# Designing an antibody against a Bacillaceae RNA-binding protein

Our target is an RNA-binding protein from Bacillaceae, possibly a single domain of it. The site consists mostly of strands and mixes charged, polar and hydrophobic side chains. Our binder is an antibody Fv.

Target: MHQLKTVEPYFAAVVRGDKTFEVRKFDRDYQIGDFLDLVHYNPETNQLGKRVTRRITYMLTDQPYVPEGYVILGMVDDVIAIPF

Starting design: VH: EVKLHQSGAELVNPGASVKISCKAPGYTLTTYTFEWVKQRPGHGLEWIGEIDSDDGALNYNEKFKDKATFTADTSSNTAYMQLSSLTSDDSAVYYCAKDYVIYWGQGTTVTVSS VL: DIELTQSPSSMYASLGERVTITCKASQDVGHHFNWFQQKPGKSPKTLIYHASYLLDGVPSRFSGSGSGQDYSLIISSLEFEDMGIYYCLQNYNPPFTFGGGTKLELK

Folding the sequences together gives this model.
């Protein structure tokens, strides 16, 4: 599980399902199938908030489309809400 | 198994302060976040809050914001919780935890003499 | 705050019995849900994280299920060492909150 601090407006876009990718420094060992824990972060107050989980389904590092030292992580919501 | 080591039991006077430490192993964990939990008979478990030991990002449970103060030392993988203005209601076992309360410390018993 | 209603508060069960403990959250917690066990005088031990994932070293007779607001811990065949108190926890939205616990005793 990789914790990623996520600021607005990007956090809300992920929660809505509009933003299905993350652009991050490739500073840790991301693998397809790993979970991302996207945590709401307010940099003005340095406060953590609520979280959503996504699963990495694709990784793009191909230059010149992705800057050196960065990765684009394609992700899905692996959680399905099922009424009981 | 991830093992968190907490500082030893405390017997303290009312009105005093106490500082509890929680040391994580020096190997890779998935987060830098430490959580603190209070346990008393009849009151269940209560989350006190969290600190990110890398940059000091915080979240206090509103119920404890005037009671607890978190600090951390990234170089030693150690988090601290200070409890102030102690009363008998603060007598409890305090746990640290990591990775959003997946790994638990052994607990620190604080007893406030009355 | 997200309230967790755990049931039952206590139960007796026989060796080899299937045991189910339930927890209902006051709102959708998006699988941000843990189950842990605490034996008398011991620190908590997490069994299940993210609603259904078994923590390494936990016996496979333990499983977790549920989504949205309704979550369950299942012990497929109760063993002697499974006595203790079981708790649910939501770690979705601060403050993180706990169920009231279920005391599990052998008959």
């Amino acid at each position: 599980m990789h914790q990623l601090k996520t600021v607005e407006p990007y956090f809300a876009a992920v929660v809505r399902g509009d933003k299905t990718f993350e652009v991050r420094k490739f500073d840790r060992d991301y693998q397809i199938g790993d979970f991302l824990d996207l945590v709401h972060y307010n940099p003005e107050t340095n406060q953590l908030g609520k979280r959503v989980t996504r699963r990495i389904t694709y990784m793009l590092t191909d230059q010149p489309y992705v800057p050196e030292g960065y990765v684009i992580l394609g992700m899905v919501d692996d959680v399905i809400a099922i009424p009981f | 198994e991830v093992k968190l080591h907490q500082s030893g039991a405390e017997l303290v006077n009312p009105g005093a302060s106490v500082k509890i430490s929680c040391k994580a192993p020096g190997y890779t964990l998935t987060t830098y976040t430490f959580e603190w939990v209070k346990q008393r008979p009849g009151h269940g478990l209560e989350w006190i809050g969290e600190i990110d030991s890398d940059d000091g990002a915080l979240n206090y449970n509103e119920k404890f914001k005037d009671k607890a103060t978190f600090t951390a030392d990234t170089s030693s993988n150690t988090a601290y919780m200070q409890l102030s203005s102690l009363t008998s209601d603060d007598s409890a076992v305090y746990y640290c935890a990591k990775d959003y309360v997946i790994y638990w410390g052994q607990g620190t018993t604080v007893t406030v003499s009355s | 705050d997200i309230e967790l209603t755990q049931s039952p508060s206590s139960m007796y069960a026989s060796l080899g019995e299937r045991v189910t403990i339930t927890c209902k959250a006051s709102q959708d917690v998006g699988h941000h849900f843990n189950w842990f066990q605490q034996k008398p005088g011991k620190s908590p031990k997490t069994l299940i994280y993210h609603a259904s994932y078994l923590l390494d070293g936990v016996p496979s007779r333990f499983s977790g299920s549920g989504s949205g607001q309704d979550y369950s811990l299942i012990i497929s065949s109760l063993e002697f060492e499974d006595m203790g108190i079981y708790y649910c926890l939501q770690n979705y939205n601060p403050p993180f909150t706990f169920g009231g616990g279920t005391k599990l005793e052998l008959k």

The prefixes H: and L: mark the binder's heavy and light chains, each numbered sequentially, and unprefixed residues belong to the target. Every structure and outcome here is computed, not measured in an assay. Each mutant is built from and compared with the parent, the best design so far.

## 1. H:Asp52Gly and L:His31Leu

Problem: With these mutations in CDR-H2 and CDR-L1, is predicted binding better, worse or tied?

Solution: Worse. In the parent, H:Asp52 forms a salt bridge with Lys5 and L:His31 rests against Val79. Glycine cannot supply that charge, but the mutant's pose is too uncertain to tell us which mutation matters. We keep the parent.

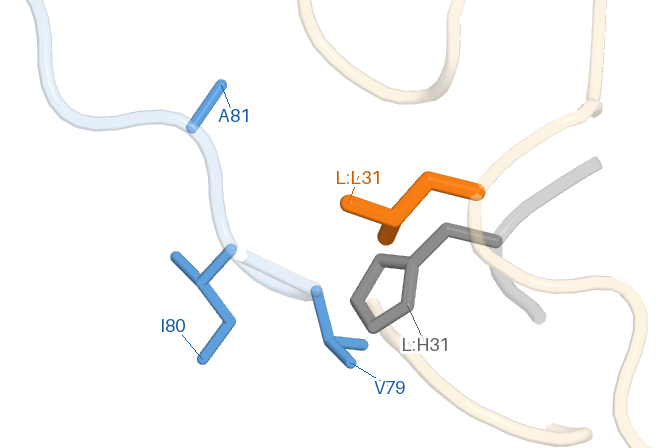
L:His31Leu near Val79, with the old side chain gray, the new one orange and target residues blue. The close-ups each come from a single predicted structure, whose polar contacts are dashed; only those that persist from model to model count as bonds in the text.

## 2. H:Asp55Glu

Problem: Does this CDR-H2 mutation give a stronger predicted binder, a weaker one or no change?

Solution: Essentially no change. Glutamate preserves the salt bridge to Lys5 and adds a backbone hydrogen bond to Asn46, while H:Asp54 also reaches Lys5. Either acid seems adequate, and the parent stays.

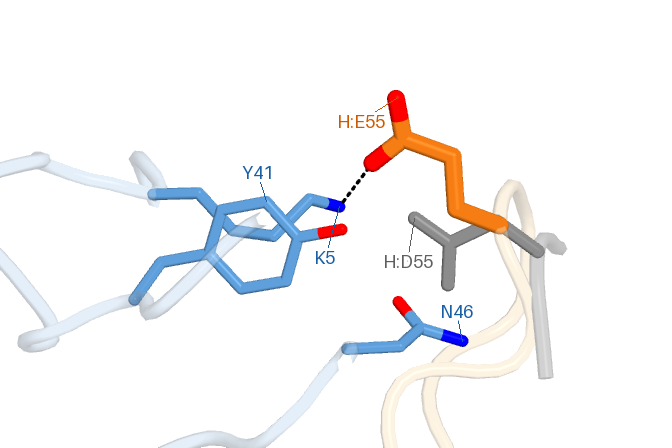
H:Asp55Glu with Lys5, Tyr41 and Asn46.

## 3. H:Leu58Asn and L:His32Arg

Problem: What is your verdict on this pair in CDR-H2 and CDR-L1?

Solution: Highly favourable; predicted binding rises sharply. H:Asn58 retains leucine's backbone hydrogen bonds with Asn46 and Leu48. L:Arg32 gives up histidine's hydrogen bonds to Arg51, still touches Arg51, Val52 and Thr53, and gains a salt bridge with Asp37. That charge pairing may help, though we cannot separate the mutations. This mutant becomes the parent.

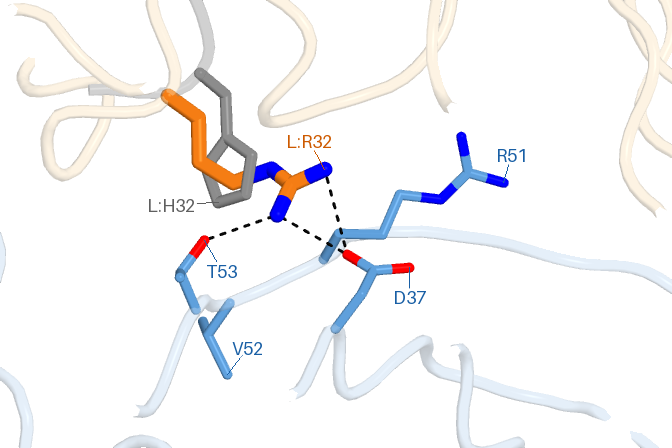
L:His32Arg with Asp37, Arg51, Val52 and Thr53.

## 4. H:Thr30Ser and L:Tyr49Phe

Problem: One mutation is in CDR-H1, the other in the framework. Is the prediction better, worse or a tie?

Solution: A tie. Serine keeps threonine's hydrogen bond to the Met1 backbone, trading packing on His2 for backbone pairing with Gln3. L:Tyr49 has no stable contact, and phenylalanine only grazes Phe35. Neither mutation is kept.

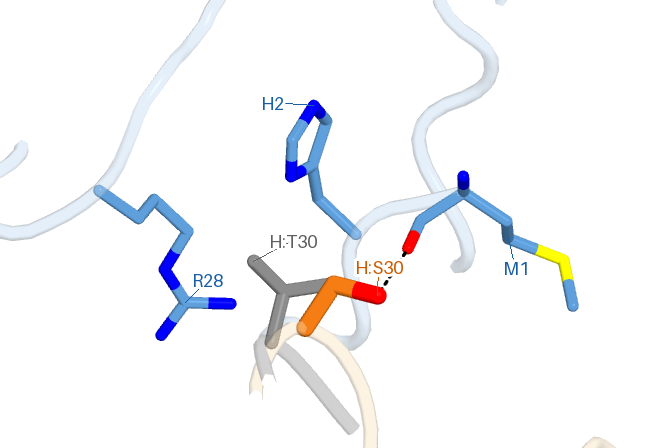
H:Thr30Ser with Met1, His2 and Arg28.

## 5. L:Tyr92Trp

Problem: Where does this CDR-L3 mutant belong: stronger, weaker or unchanged?

Solution: It is a weaker predicted binder. Tryptophan preserves the packing on Lys50 and the backbone hydrogen bond with Arg51, and also reaches Val52. These contacts do not explain the decline. Tyrosine stays.

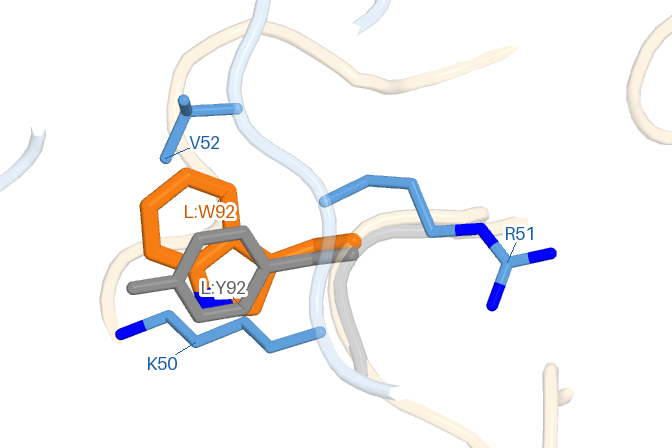
L:Tyr92Trp with Lys50, Arg51 and Val52.

## 6. L:Pro94Tyr and L:Phe96Lys

Problem: How would you judge these two mutations in CDR-L3?

Solution: Very unfavourable; predicted binding drops steeply. Proline lies against Gly49, whereas tyrosine spreads over Leu48, Gly49 and Arg51, hydrogen bonding to the last. Replacing L:Phe96, which packs against Arg51, puts a positive lysine beside that positive residue. The parent's salt bridge from H:Glu50 to Arg51 also disappears. Repulsion and crowding are both plausible causes, and we discard the pair.

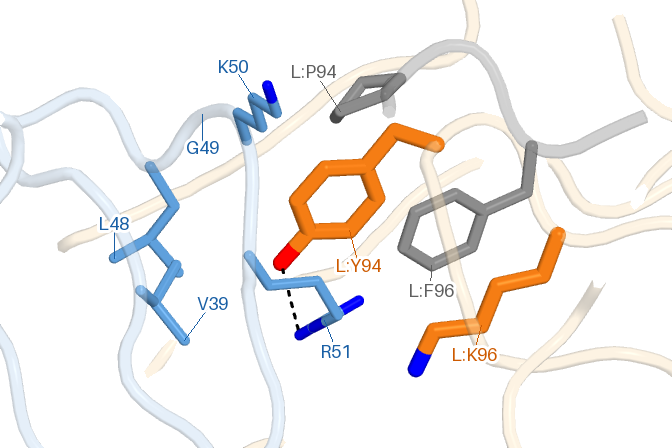
L:Pro94Tyr and L:Phe96Lys with Leu48, Gly49, Lys50 and Arg51.

## 7. H:Tyr100Ser

Problem: Would you tag this CDR-H3 mutant better, worse or tied?

Solution: Better, by prediction. Tyrosine packs against Met1, Gln3, Asp37 and Arg51, with hydrogen bonds to Gln3 and Asp37. Serine keeps only the bond to Asp37, while L:Tyr49 settles against Phe35. Perhaps a small hydroxyl side chain serves the acid without crowding its neighbours. We carry serine forward.

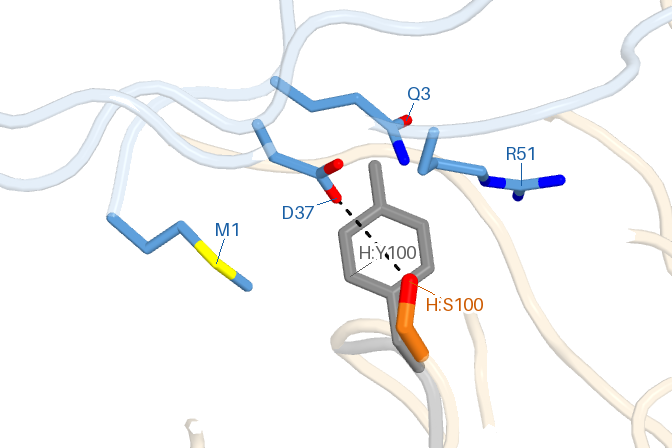
H:Tyr100Ser with Met1, Gln3, Asp37 and Arg51.

## 8. L:Asn93Ser

Problem: Is this CDR-L3 mutant expected to bind more strongly, more weakly or the same?

Solution: About the same. Asparagine brushes Lys50 and serine packs against it, so either small polar residue appears to fit. The parent stands.

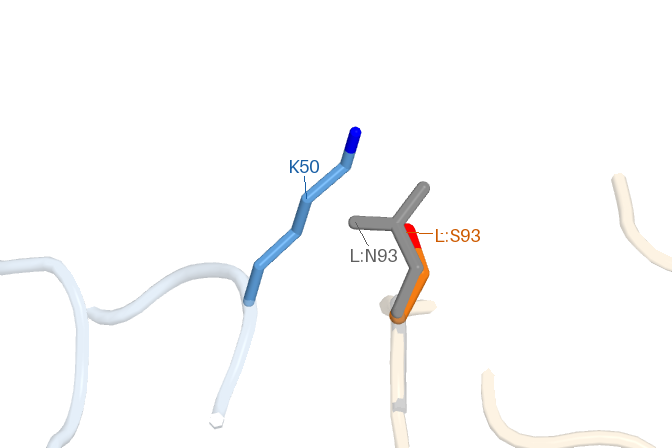
L:Asn93Ser beside Lys50.

## 9. H:Gly56Ser

Problem: What verdict does this CDR-H2 mutation deserve?

Solution: Neutral; predicted binding is flat. Glycine's faint contact with Asn46 becomes a backbone hydrogen bond, which makes no use of the new hydroxyl. We keep glycine.

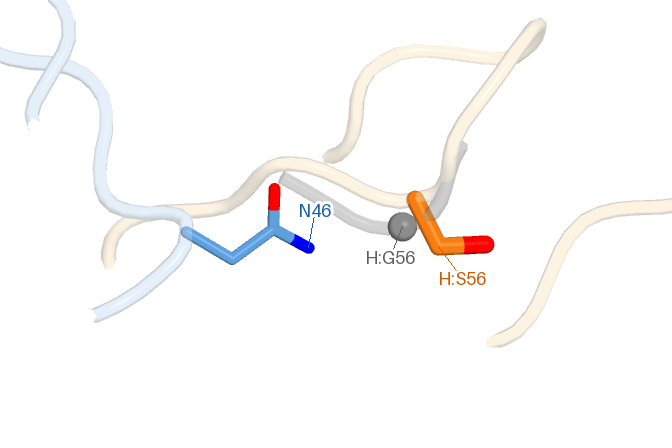
H:Gly56Ser beside Asn46.

## 10. H:Asp99Ser and L:Tyr53Glu

Problem: Better, worse or a tie for this pair in CDR-H3 and CDR-L2?

Solution: The prediction is better. H:Ser99 touches Met1 more lightly than aspartate does. L:Glu53 stays against Phe35 but loses tyrosine's hydrogen bond to Asp78. Elsewhere, H:Thr30 gains a hydrogen bond to His2, and H:Tyr32 to Arg28. The benefit may therefore come indirectly through CDR-H1, with neither mutation isolated. Both enter the parent.

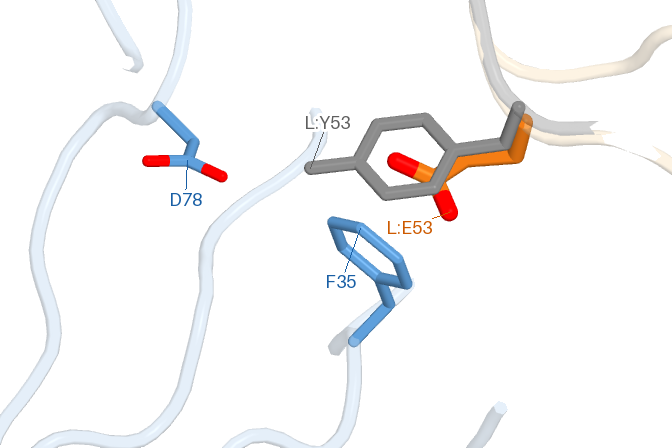
L:Tyr53Glu with Phe35 and Asp78.

## 11. H:Thr30Met and L:Pro94Ala

Problem: Do these mutations in CDR-H1 and CDR-L3 strengthen predicted binding, weaken it or leave it alone?

Solution: They weaken it. Methionine still packs against His2 and Arg28 but lacks the hydroxyl for threonine's hydrogen bonds to Met1 and His2. Alanine loses proline's contact with Gly49, and may loosen a loop that the ring holds in shape. Either could contribute, and neither is kept.

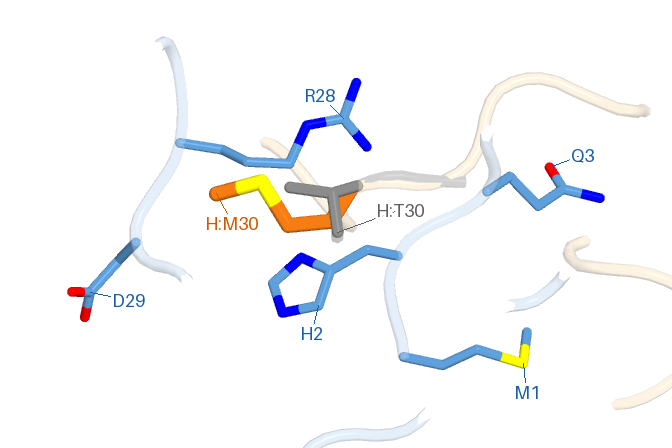
H:Thr30Met with Met1, His2, Gln3 and Arg28.

## 12. H:Thr31Ser

Problem: How do you rate this CDR-H1 mutation?

Solution: Neutral, with little change in predicted binding. Threonine packs against Gln3, while serine only skims Gln3, Lys5 and Arg28. H:Thr30 loses its hydrogen bonds, but H:Ser100 gains bonds to Gln3 and Arg51, possibly compensating. The parent remains.

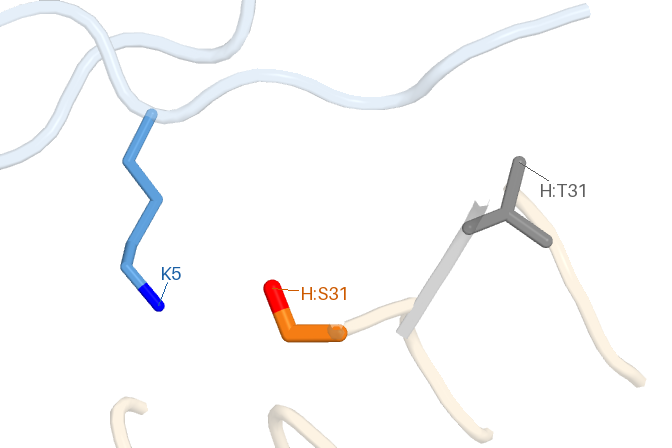
H:Thr31Ser near Lys5, with the old binder laid onto the new pose.

## 13. H:Glu50Gln and L:Pro94Asn

Problem: Which tag fits this pair in CDR-H2 and CDR-L3: better, worse or tie?

Solution: Worse, by a large predicted margin. Neutral glutamine still packs against Leu48 but forfeits the salt bridge with Arg51. L:Asn94 exchanges the Gly49 contact for a hydrogen bond to the Leu48 backbone, and H:Thr30 loses its hydrogen bonds. As in mutant 6, the proline and the Arg51 bridge vanish together, so both are suspects. We keep the parent.

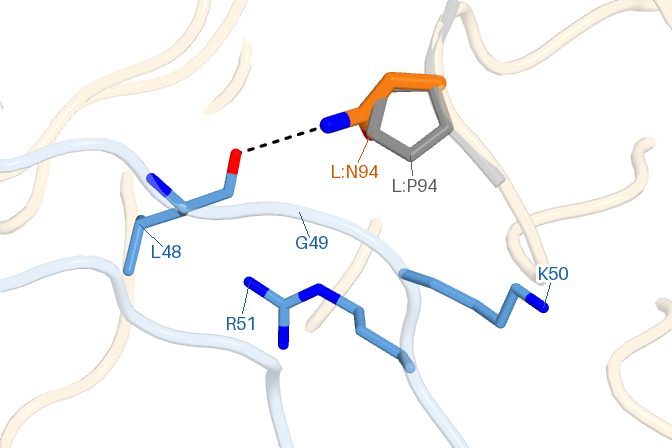
L:Pro94Asn with Leu48, Gly49, Lys50 and Arg51.

## 14. H:Asp55Tyr and L:His50Phe

Problem: Sort this CDR-H2 and CDR-L2 mutant: stronger, weaker or no change?

Solution: No real change is predicted. H:Tyr55 bonds to Asn46 through its backbone and gives up the Lys5 salt bridge, but H:Asp54 steps in, which may cover the loss. L:Phe50 lies against Phe35 and Thr53 as histidine does, adding Met1. Neither mutation goes forward.

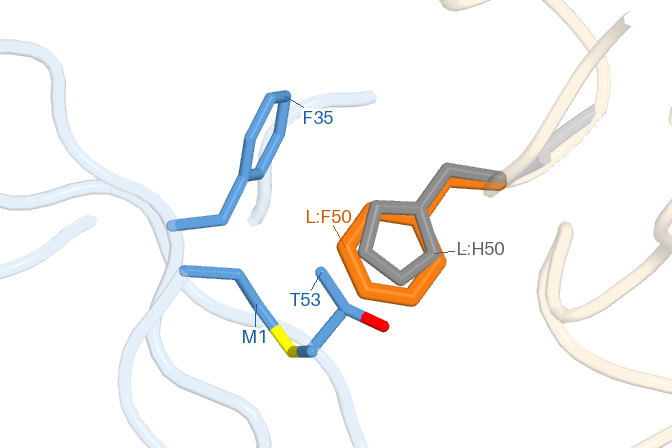
L:His50Phe with Met1, Phe35 and Thr53.

## 15. H:Thr33Tyr and L:Arg32Leu

Problem: What do you make of these mutations in CDR-H1 and CDR-L1?

Solution: They are neutral; predicted binding holds level. H:Tyr33 trades hydrogen bonds to Gln3 for broader packing on Gln3, Val39 and Leu48. L:Leu32 packs against Arg51, Val52 and Thr53, shedding both the Asp37 salt bridge and a like charge beside Arg51. L:His50 now hydrogen bonds to Asp37. The bridge thus looks replaceable, at least in this combination. The parent stays.

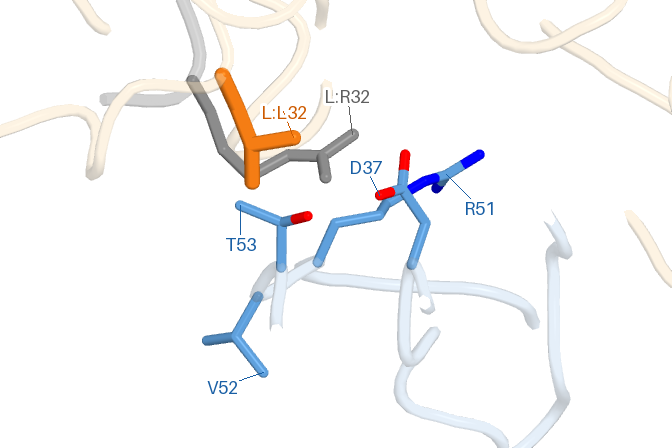
L:Arg32Leu with Asp37, Arg51, Val52 and Thr53.

## 16. H:Gly56Asn and L:Gly30Leu

Problem: Is this CDR-H2 and CDR-L1 mutant better, worse or tied?

Solution: Tied, in the prediction. H:Asn56 turns a slight contact with Asn46 into a backbone hydrogen bond, as serine does. L:Gly30 makes no lasting contact, and leucine just reaches Val52. Both positions seem to have room to spare, and we retain the glycines.

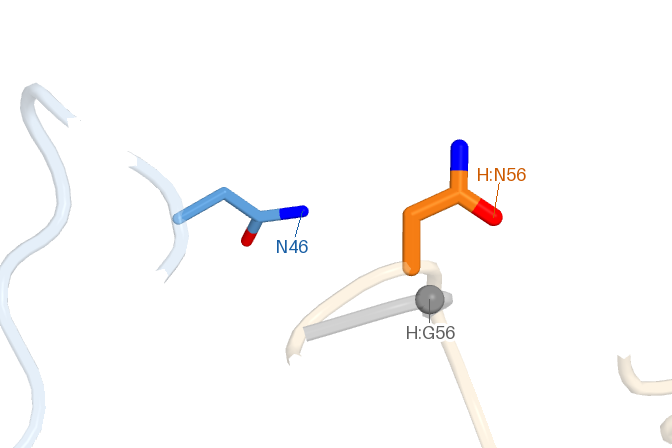
H:Gly56Asn beside Asn46.

## What this target asks of a binder

The best design is mutant 10, carrying H:Leu58Asn, H:Asp99Ser, H:Tyr100Ser, L:His32Arg and L:Tyr53Glu. It is predicted to bind far better than the starting design, with a confidently modelled interface.

Final design: VH: EVKLHQSGAELVNPGASVKISCKAPGYTLTTYTFEWVKQRPGHGLEWIGEIDSDDGANNYNEKFKDKATFTADTSSNTAYMQLSSLTSDDSAVYYCAKSSVIYWGQGTTVTVSS VL: DIELTQSPSSMYASLGERVTITCKASQDVGHRFNWFQQKPGKSPKTLIYHASELLDGVPSRFSGSGSGQDYSLIISSLEFEDMGIYYCLQNYNPPFTFGGGTKLELK

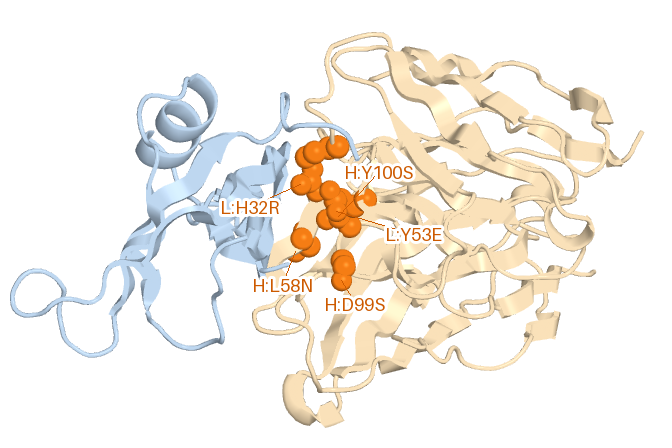
The final complex, with the target pale blue, the binder pale orange and side chains that differ from the start as orange spheres.

The predictions favour surrounding Arg51 with an acid at H:Glu50 and an aromatic ring at L:Phe96, while L:Pro94 rests on Gly49. Lys5 is met by acids in CDR-H2, with H:Asp52 apparently harder to spare than H:Asp55. These preferences come from paired mutations, so they remain inferences.

Asp37 is best served by a small hydroxyl at H:Ser100, joined by L:Arg32, although leucine can stand in for that arginine alongside H:Tyr33. Backbone bonds from H:Asn58 and L:Tyr92 hold the strand running from Asn46 to Arg51. CDR-H1 meets the target's N-terminus, where threonine or serine suits H:Thr30 and H:Thr31.

The predictions argue against a positive charge in place of L:Phe96, neutralising H:Glu50, replacing L:Pro94, enlarging L:Tyr92 to tryptophan, or restoring tyrosine at H:Ser100. Extra contacts alone do not promise stronger predicted binding.